# Designing a minibinder against a bacterial phosphoesterase

A tryptophan sits on a helix of this target, a phosphoesterase from an Actinomycetes bacterium. An 80-residue minibinder is modelled with two helices against the surrounding surface. All structures and effects here are computed, and none has been confirmed by experiment.

Target: MKALAIADTHVETMEQLIWLQHVLLPYVSGVDVILHAGDAVIPEVADHLSGLRPTHTVCGESDHLPLRWSTPQTDIVELGDFTIGLTHGRGGLGELAELMDGPFSEVDAIVYGHTHEPFVGRIGEVLLVNPGSPMSEDVSPRNTIAVIEAGEMLQPRVVDVIRPMPHN

Starting binder: SHENMSPAEFKRYFNEMFELQLSQLEELKANGLDEEQQGEFIGRGAMIVIESPDLETAKRKSRALYEEILAAKRAEQAAQ

Computed backbone of the complex, before any changes:
């Protein structure tokens, strides 16, 4: 099974939603589930993604009130034989380690966001994946998503995505 | 542009163009387009959806774009 992990899409307009759709177009048919680690920002992002694939969304700091009302702070997602913790986070590995002592005590991986910087690493045997941001240019020089495949093990990869040129 | 659409019309427009362009991209991949060539379709395809006044126009332009890119790919392959 495969998951598409995204975060920090920061979509404020319908034009930006169209751009996000097109950035994801090459990857959506190859995955079984979408994980959005927060800062969507408008509720139409979650609605759109759910129309494409089963979608799990957690809220982030910049999400508008409708999303903050309708989405959890954390989630637990099964991918094949593995369990993934989903959170937005506040940018520190210490916070993720604290979640591993609580709601994420039995997960195989944590997907998080916030920093807009892609990252793949581990705390003990727990895989950490920050997909970065497919839309933001100001915090990171890369626009990225992550794909996580559940085979004999969880195999994450960070994918640089295409940035459509502005029209006019 | 989509400014003249009701929310329901826009949702239908958005979903129908997604399905068409996903199918077109899958066909381009099957014909051997690489990531850069796929990126051309993705970027120009997004602009078609953003700029078109209605679904009929968007579909016509997207099909024309698909045919242009596919023809260029086939010409490239024939020259090898």
């Amino acid at each position: 099974m495969k998951a598409l992990a995204i975060a920090d899409t920061h979509v404020e307009t319908m034009e930006q939603l169209i751009w996000l759709q097109h950035v994801l177009l090459p990857y959506v048919s190859g995955v079984d589930v979408i994980l959005h680690a927060g800062d969507a920002v408008i509720p139409e992002v979650a609605d759109h993604l759910s129309g494409l694939r089963p979608t799990h969304t957690v809220c982030g700091e910049s999400d508008h009130l409708p999303l903050r009302w309708s989405t959890p702070q954390t989630d637990i997602v099964e991918l094949g034989d593995f369990t993934i913790g989903l959170t937005h986070g506040r940018g520190g590995l210490g916070e993720l380690a604290e979640l591993m002592d609580g709601p994420f005590s039995e997960v195989d991986a944590i997907v998080y966001g916030h920093t807009h910087e892609p990252f793949v690493g581990r705390i003990g045997e727990v895989l950490l994946v920050n997909p970065g941001s497919p839309m933001s240019e100001d915090v990171s020089p890369r626009n990225t998503i992550a794909v996580i495949e559940a085979g004999e093990m969880l195999q994450p990869r960070v994918v640089d995505v295409i940035r459509p040129m502005p029209h006019n | 542009s989509h400014e003249n659409m009701s929310p329901a019309e826009f949702k239908r427009y958005f979903n129908e163009m997604f399905e068409l362009q996903l199918s077109q991209l899958e066909e381009l991949k099957a014909n051997g387009l690489d990531e850069e060539q796929q990126g051309e379709f993705i970027g120009r395809g997004a602009m078609i959806v953003i700029e078109s006044p209605d679904l009929e126009t968007a579909k016509r332009k997207s099909r024309a774009l698909y045919e242009e890119i596919l023809a260029a790919k086939r010409a490239e392959q024939a020259a090898q």

Each step tests a mutation in the parent sequence, the best design so far. Mutated residues belong to the binder, and the residues they contact belong to the target.

## Step 1: valine 49 to arginine

Val49, on the binder's second helix, packs against Ile18 and His22. What is this mutation's effect on binding?

Prediction: Strongly negative. The model finds no reliable placement for the binder. A long, charged side chain probably fits poorly in this compact contact.

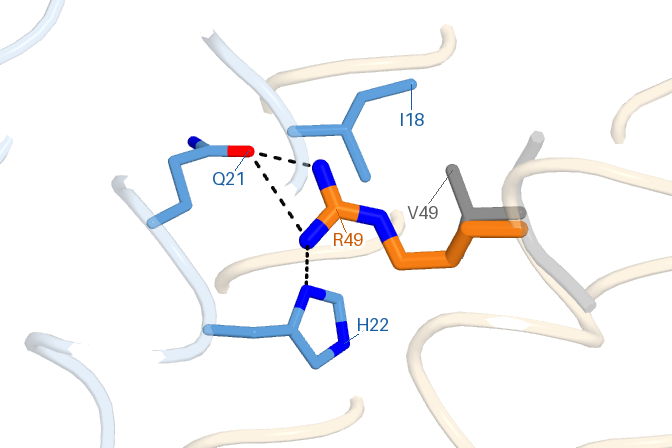
Valine 49 to arginine near target Ile18, Gln21 and His22, with the old side chain gray, the new one orange and target residues blue. Here and below, any dashes link polar atoms that lie close in one sampled model; only those that persist from model to model count as bonds in the text.

## Step 2: phenylalanine 18 to histidine

Phe18, on the first helix, lies against Gln21, Leu25, Val28 and Leu52. How will complex formation respond?

Prediction: It is favoured, and this variant becomes the parent sequence. His18 gives up Leu25 and Val28 but still packs against Gln21 and Leu52. It also hydrogen-bonds to Gln21, which may explain the gain.

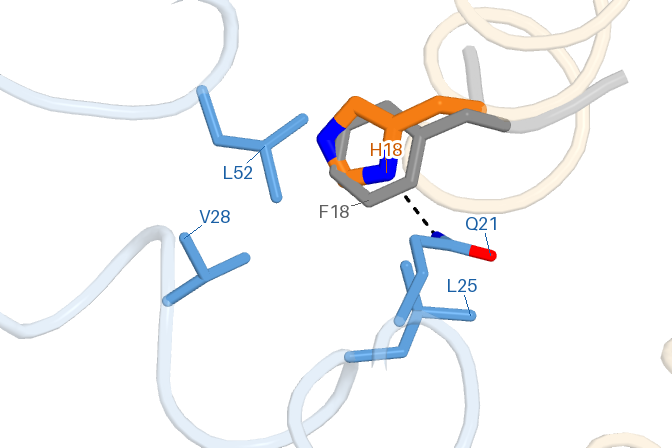
Phenylalanine 18 to histidine, with target Gln21, Leu25, Val28 and Leu52.

## Step 3: lysine 11 to threonine

Lys11, on the first helix, forms a salt bridge with Asp47. Should you expect binding to stay intact or change?

Prediction: It changes for the worse. Thr11 makes no lasting contact, presumably because it lacks lysine's reach and charge.

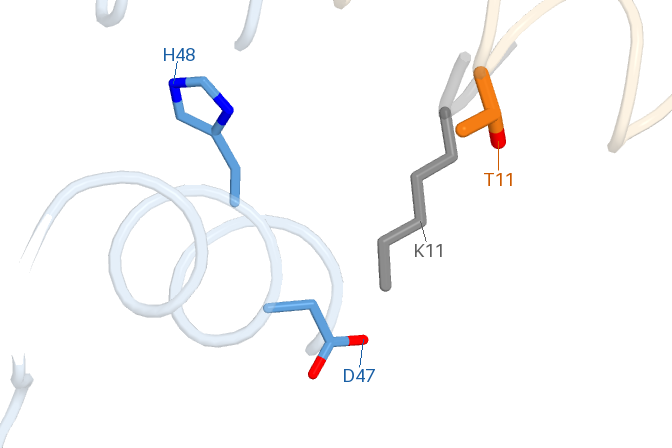
Lysine 11 to threonine, with target Asp47 and His48.

## Step 4: alanine 46 to methionine

Ala46, on the second helix, rests against Trp19 and His22, and its backbone hydrogen-bonds to His22. What is the effect on binding?

Prediction: About neutral, so the parent sequence stays. Met46 keeps these contacts and reaches Pro166, while binder Glu35 and Gln38 pick up Ile162, and binder Ile42 picks up Pro164. A flexible, nonpolar chain seems tolerated, though the added contacts bring no clear benefit.

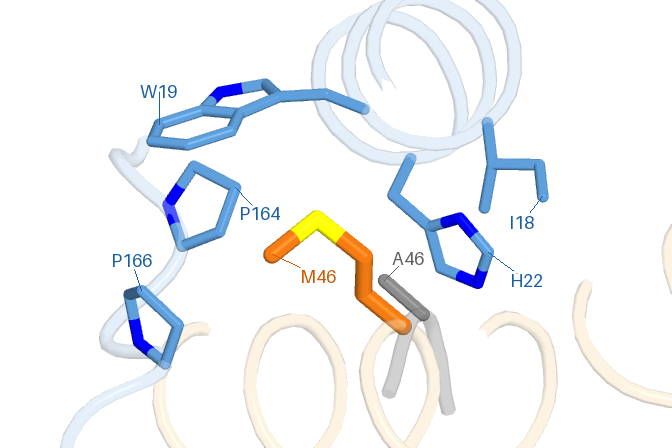
Alanine 46 to methionine, with target Ile18, Trp19, His22, Pro164 and Pro166.

## Step 5: leucine 22 to aspartate

Leu22, on the first helix, touches Leu25 and Ser29. What happens to complex formation?

Prediction: It is strongly disfavoured, and no dependable arrangement emerges. Burying a carboxylate against the target's leucine would likely cost hydration with little in return.

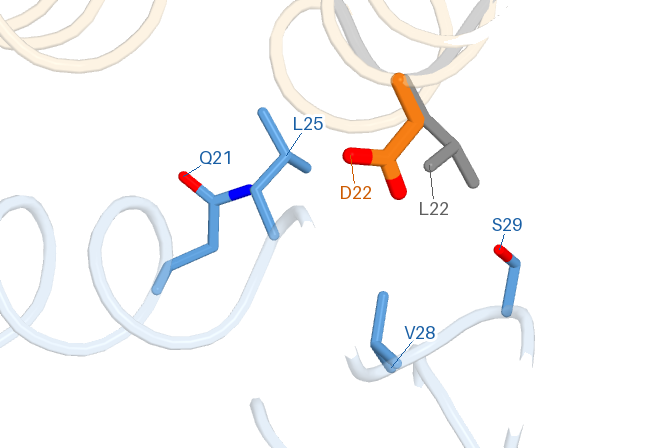
Leucine 22 to aspartate, overlaid on the earlier design's pose, with target Gln21, Leu25, Val28 and Ser29.

## Step 6: histidine 18 to aspartate

His18 hydrogen-bonds to Gln21 and packs against it and Leu52. Will binding hold or change?

Prediction: It changes greatly for the worse, leaving the binder's position uncertain. Phenylalanine and histidine both offer a largely uncharged ring, which this spot appears to prefer to a short, negative side chain.

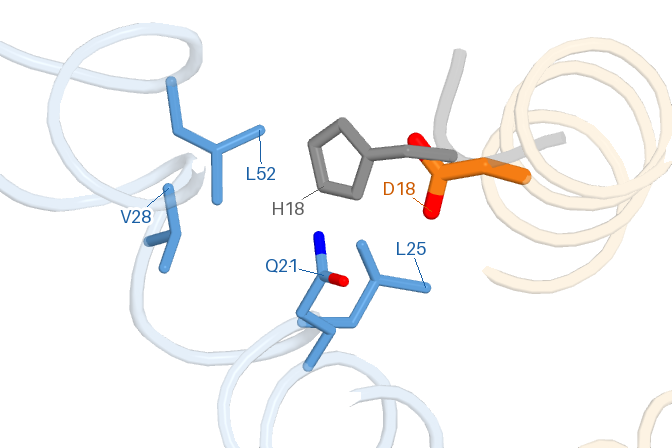
Histidine 18 to aspartate, with target Gln21, Leu25, Val28 and Leu52.

## Step 7: isoleucine 50 to phenylalanine

Ile50, on the second helix, nestles against Glu15, Ile18 and Trp19. What does this mutation do to binding?

Prediction: The effect is strongly negative, with no convincing complex. The ring is hydrophobic too, but may be the wrong shape for this space.

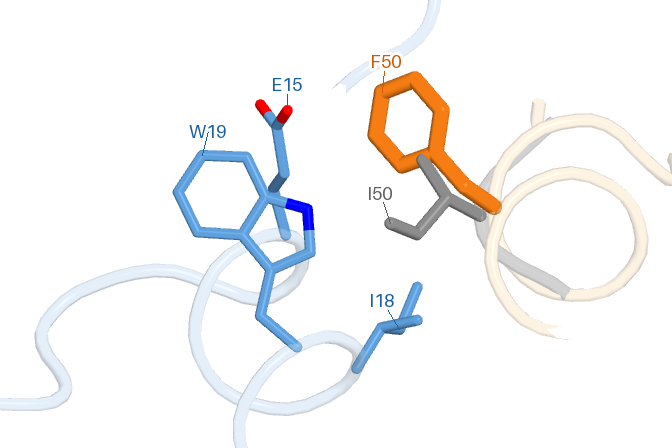
Isoleucine 50 to phenylalanine, with target Glu15, Ile18 and Trp19.

## Step 8: isoleucine 50 to leucine

The same Ile50, against Glu15, Ile18 and Trp19, now gives way to its isomer. How does complex formation fare?

Prediction: It is strongly disfavoured. Leu50 touches the same residues, so the contacts do not explain the drop. Together with step 7, this suggests that isoleucine's particular shape matters.

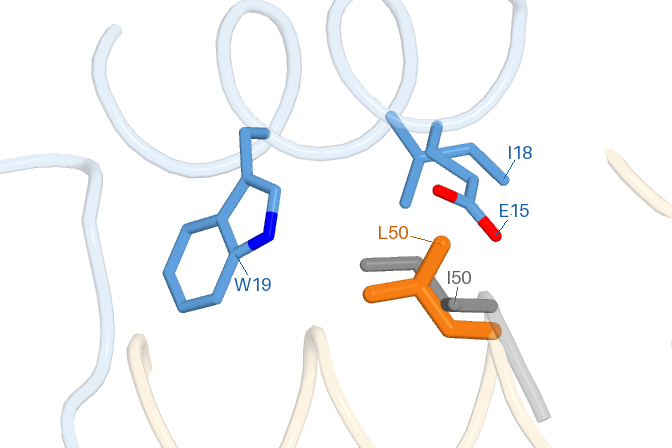
Isoleucine 50 to leucine, with target Glu15, Ile18 and Trp19.

## Step 9: alanine 46 to glutamine

Ala46 still sits against Trp19 and His22, with its backbone bonded to the latter. Is binding left intact or changed?

Prediction: Changed, and much for the worse. The model cannot place the binder with confidence. Since the similarly sized methionine is tolerated, the polar amide is a likelier cause than bulk.

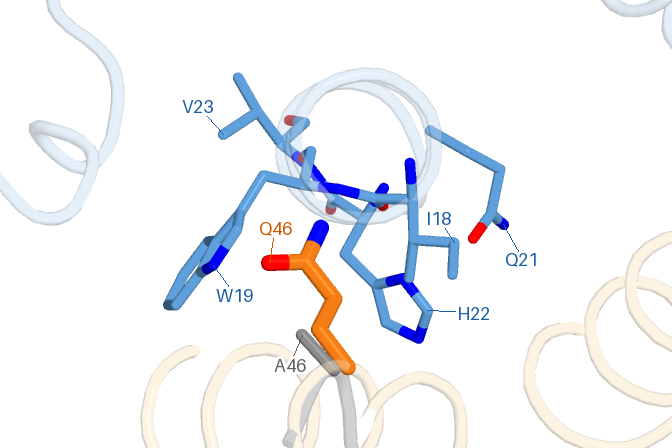
Alanine 46 to glutamine, overlaid on the earlier design's pose, with target Ile18, Trp19, Gln21, His22 and Val23.

## Step 10: histidine 2 to isoleucine

His2, in the binder's N-terminal loop, only grazes Met14, Glu15 and Ile18. What is the effect on binding?

Prediction: Positive, and the mutation joins the parent sequence. Ile2 packs against all of these, although binder Phe14 loses touch with Ile18. A hydrophobic side chain probably covers this largely nonpolar patch better.

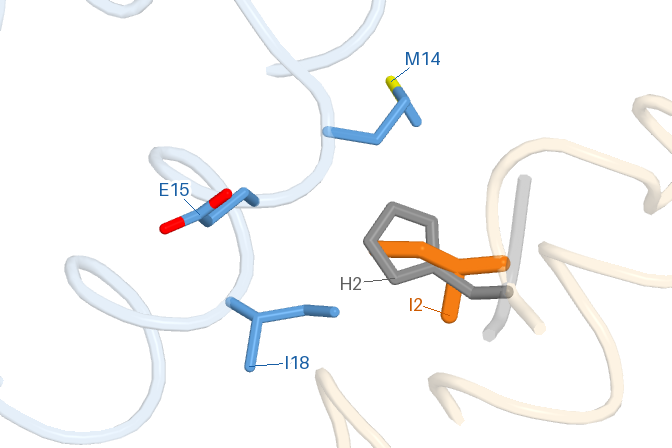
Histidine 2 to isoleucine, with target Met14, Glu15 and Ile18.

## Step 11: alanine 46 to asparagine

In the current parent sequence, Ala46 packs against Trp19 and His22. What do you predict for complex formation?

Prediction: It is strongly disfavoured, with no trustworthy bound structure. As with glutamine, an amide may be costly to bury beside these rings. Asparagine also tends to weaken helices.

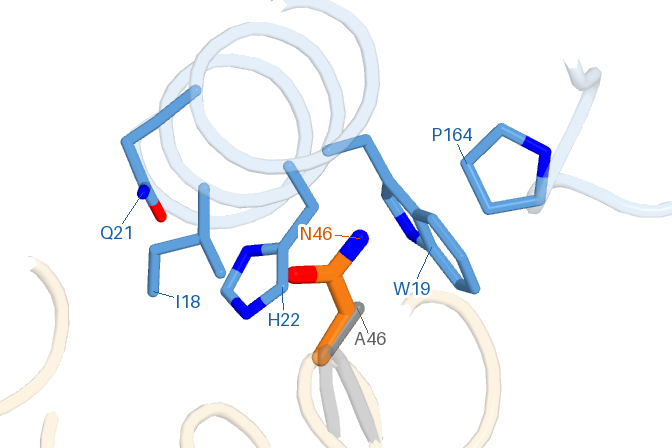
Alanine 46 to asparagine, overlaid on the earlier design's pose, with target Ile18, Trp19, Gln21, His22 and Pro164.

## Step 12: isoleucine 42 to leucine

Ile42, on the second helix, contacts His22, Pro26 and Ile162. Should binding stay the same or change?

Prediction: It changes for the better, and the mutation is carried forward. Leu42 leaves His22, keeps Pro26 and Ile162, and adds Leu25 and Pro164. Binder Glu35 and Gln38 now touch Ile162, and binder Gly39 forms a backbone-to-backbone hydrogen bond with Met165, while binder Lys29 loses its bond to the Pro26 backbone. Leucine's branching may seat the helix better against the target's C-terminal loop.

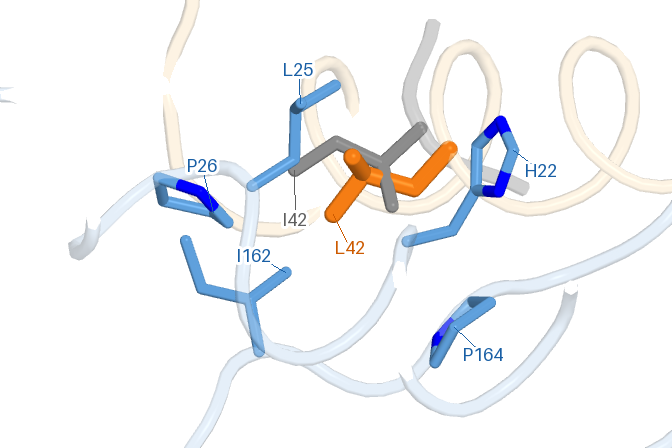
Isoleucine 42 to leucine, with target His22, Leu25, Pro26, Ile162 and Pro164.

## Step 13: valine 49 to tyrosine

Val49 remains against Ile18 and His22. How does this mutation affect binding?

Prediction: Very negatively. Tyr49 keeps both partners, and binder Gln21 and Leu42 gain packing against His22, so the contacts alone do not account for it. Like arginine, tyrosine may simply be too large.

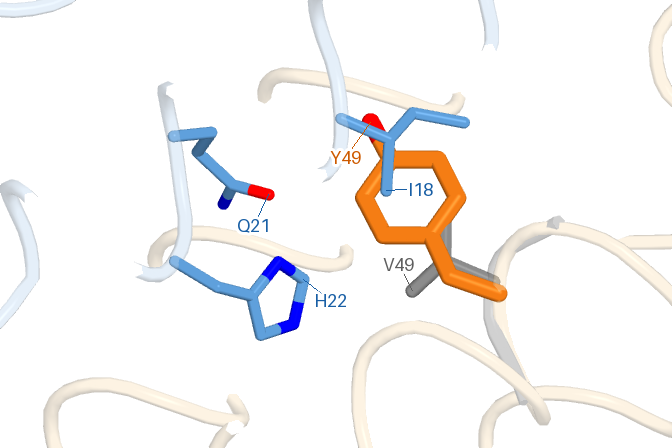
Valine 49 to tyrosine, with target Ile18, Gln21 and His22.

## Step 14: phenylalanine 10 to tyrosine

Phe10, on the first helix, packs among Met14, Leu17, Ile18 and His48. What is the outcome for complex formation?

Prediction: It is disfavoured. Tyr10 holds no stable contact. Binder Lys11 loses His48, binder Phe14 loses Gln21, and binder Glu3 no longer lies near the like-charged Glu15. The added hydroxyl probably suits this mostly hydrophobic patch poorly.

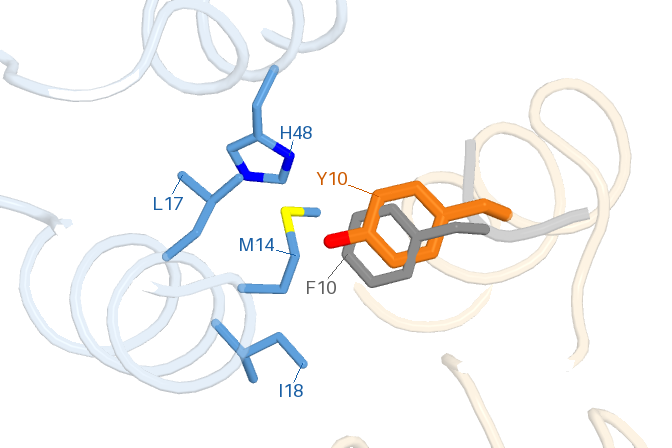
Phenylalanine 10 to tyrosine, with target Met14, Leu17, Ile18 and His48.

## Step 15: glycine 43 to valine

Gly43, on the second helix, lightly brushes Trp19, Pro164, Met165 and Pro166. Do you expect binding to hold or change?

Prediction: It changes for the worse. Val43 packs against Trp19, but binder Phe10 loses Leu17, binder Lys11 loses His48, and binder Glu3 again moves away from Glu15. The added bulk may nudge the whole binder out of place.

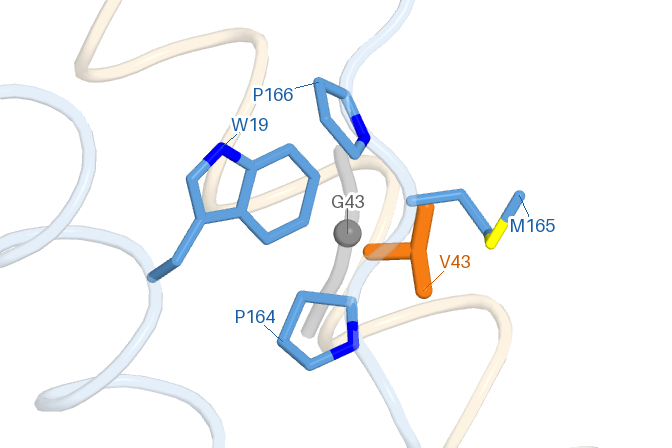
Glycine 43 to valine, with target Trp19, Pro164, Met165 and Pro166.

## The resulting design

The best design combines histidine 2 to isoleucine, phenylalanine 18 to histidine and isoleucine 42 to leucine. It is predicted to bind far better than the starting binder, and its interface is modelled with confidence.

Final binder: SIENMSPAEFKRYFNEMHELQLSQLEELKANGLDEEQQGEFLGRGAMIVIESPDLETAKRKSRALYEEILAAKRAEQAAQ

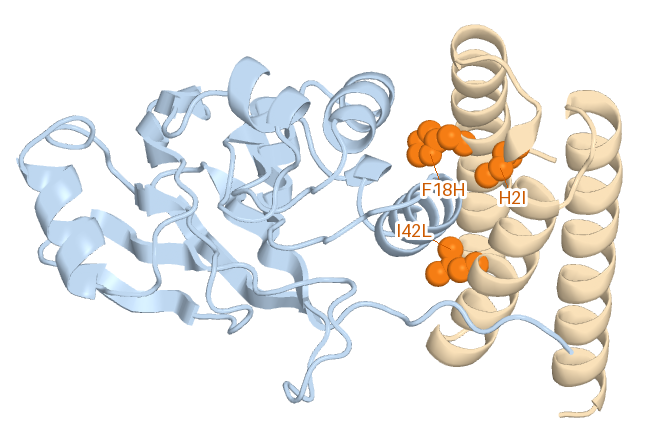
The whole final complex, with the target pale blue, the binder pale orange and the side chains that differ from the start as orange spheres.

## What this target wants

The predictions favour nonpolar cover along the target helix from Met14 to Leu25, supplied by binder Ile2, Phe10, Leu22, Val49 and Ile50. Binder Phe14 also packs here, though it is never varied. Binder position 18 prefers a ring that can hydrogen-bond to target Gln21, and position 11 does better with lysine than threonine. At position 42, leucine is favoured for spanning target Leu25, Pro26 and the C-terminal loop. Beside target Trp19, the binder does best with glycine at 43 and alanine or methionine at 46.

The predictions argue against aspartate at binder positions 18 and 22, amides at 46, a ring hydroxyl at 10, and extra bulk at 43 or 49. Shape appears to count as much as hydrophobicity: exchanging isoleucine for leucine is predicted to help at 42 and to hurt badly at 50.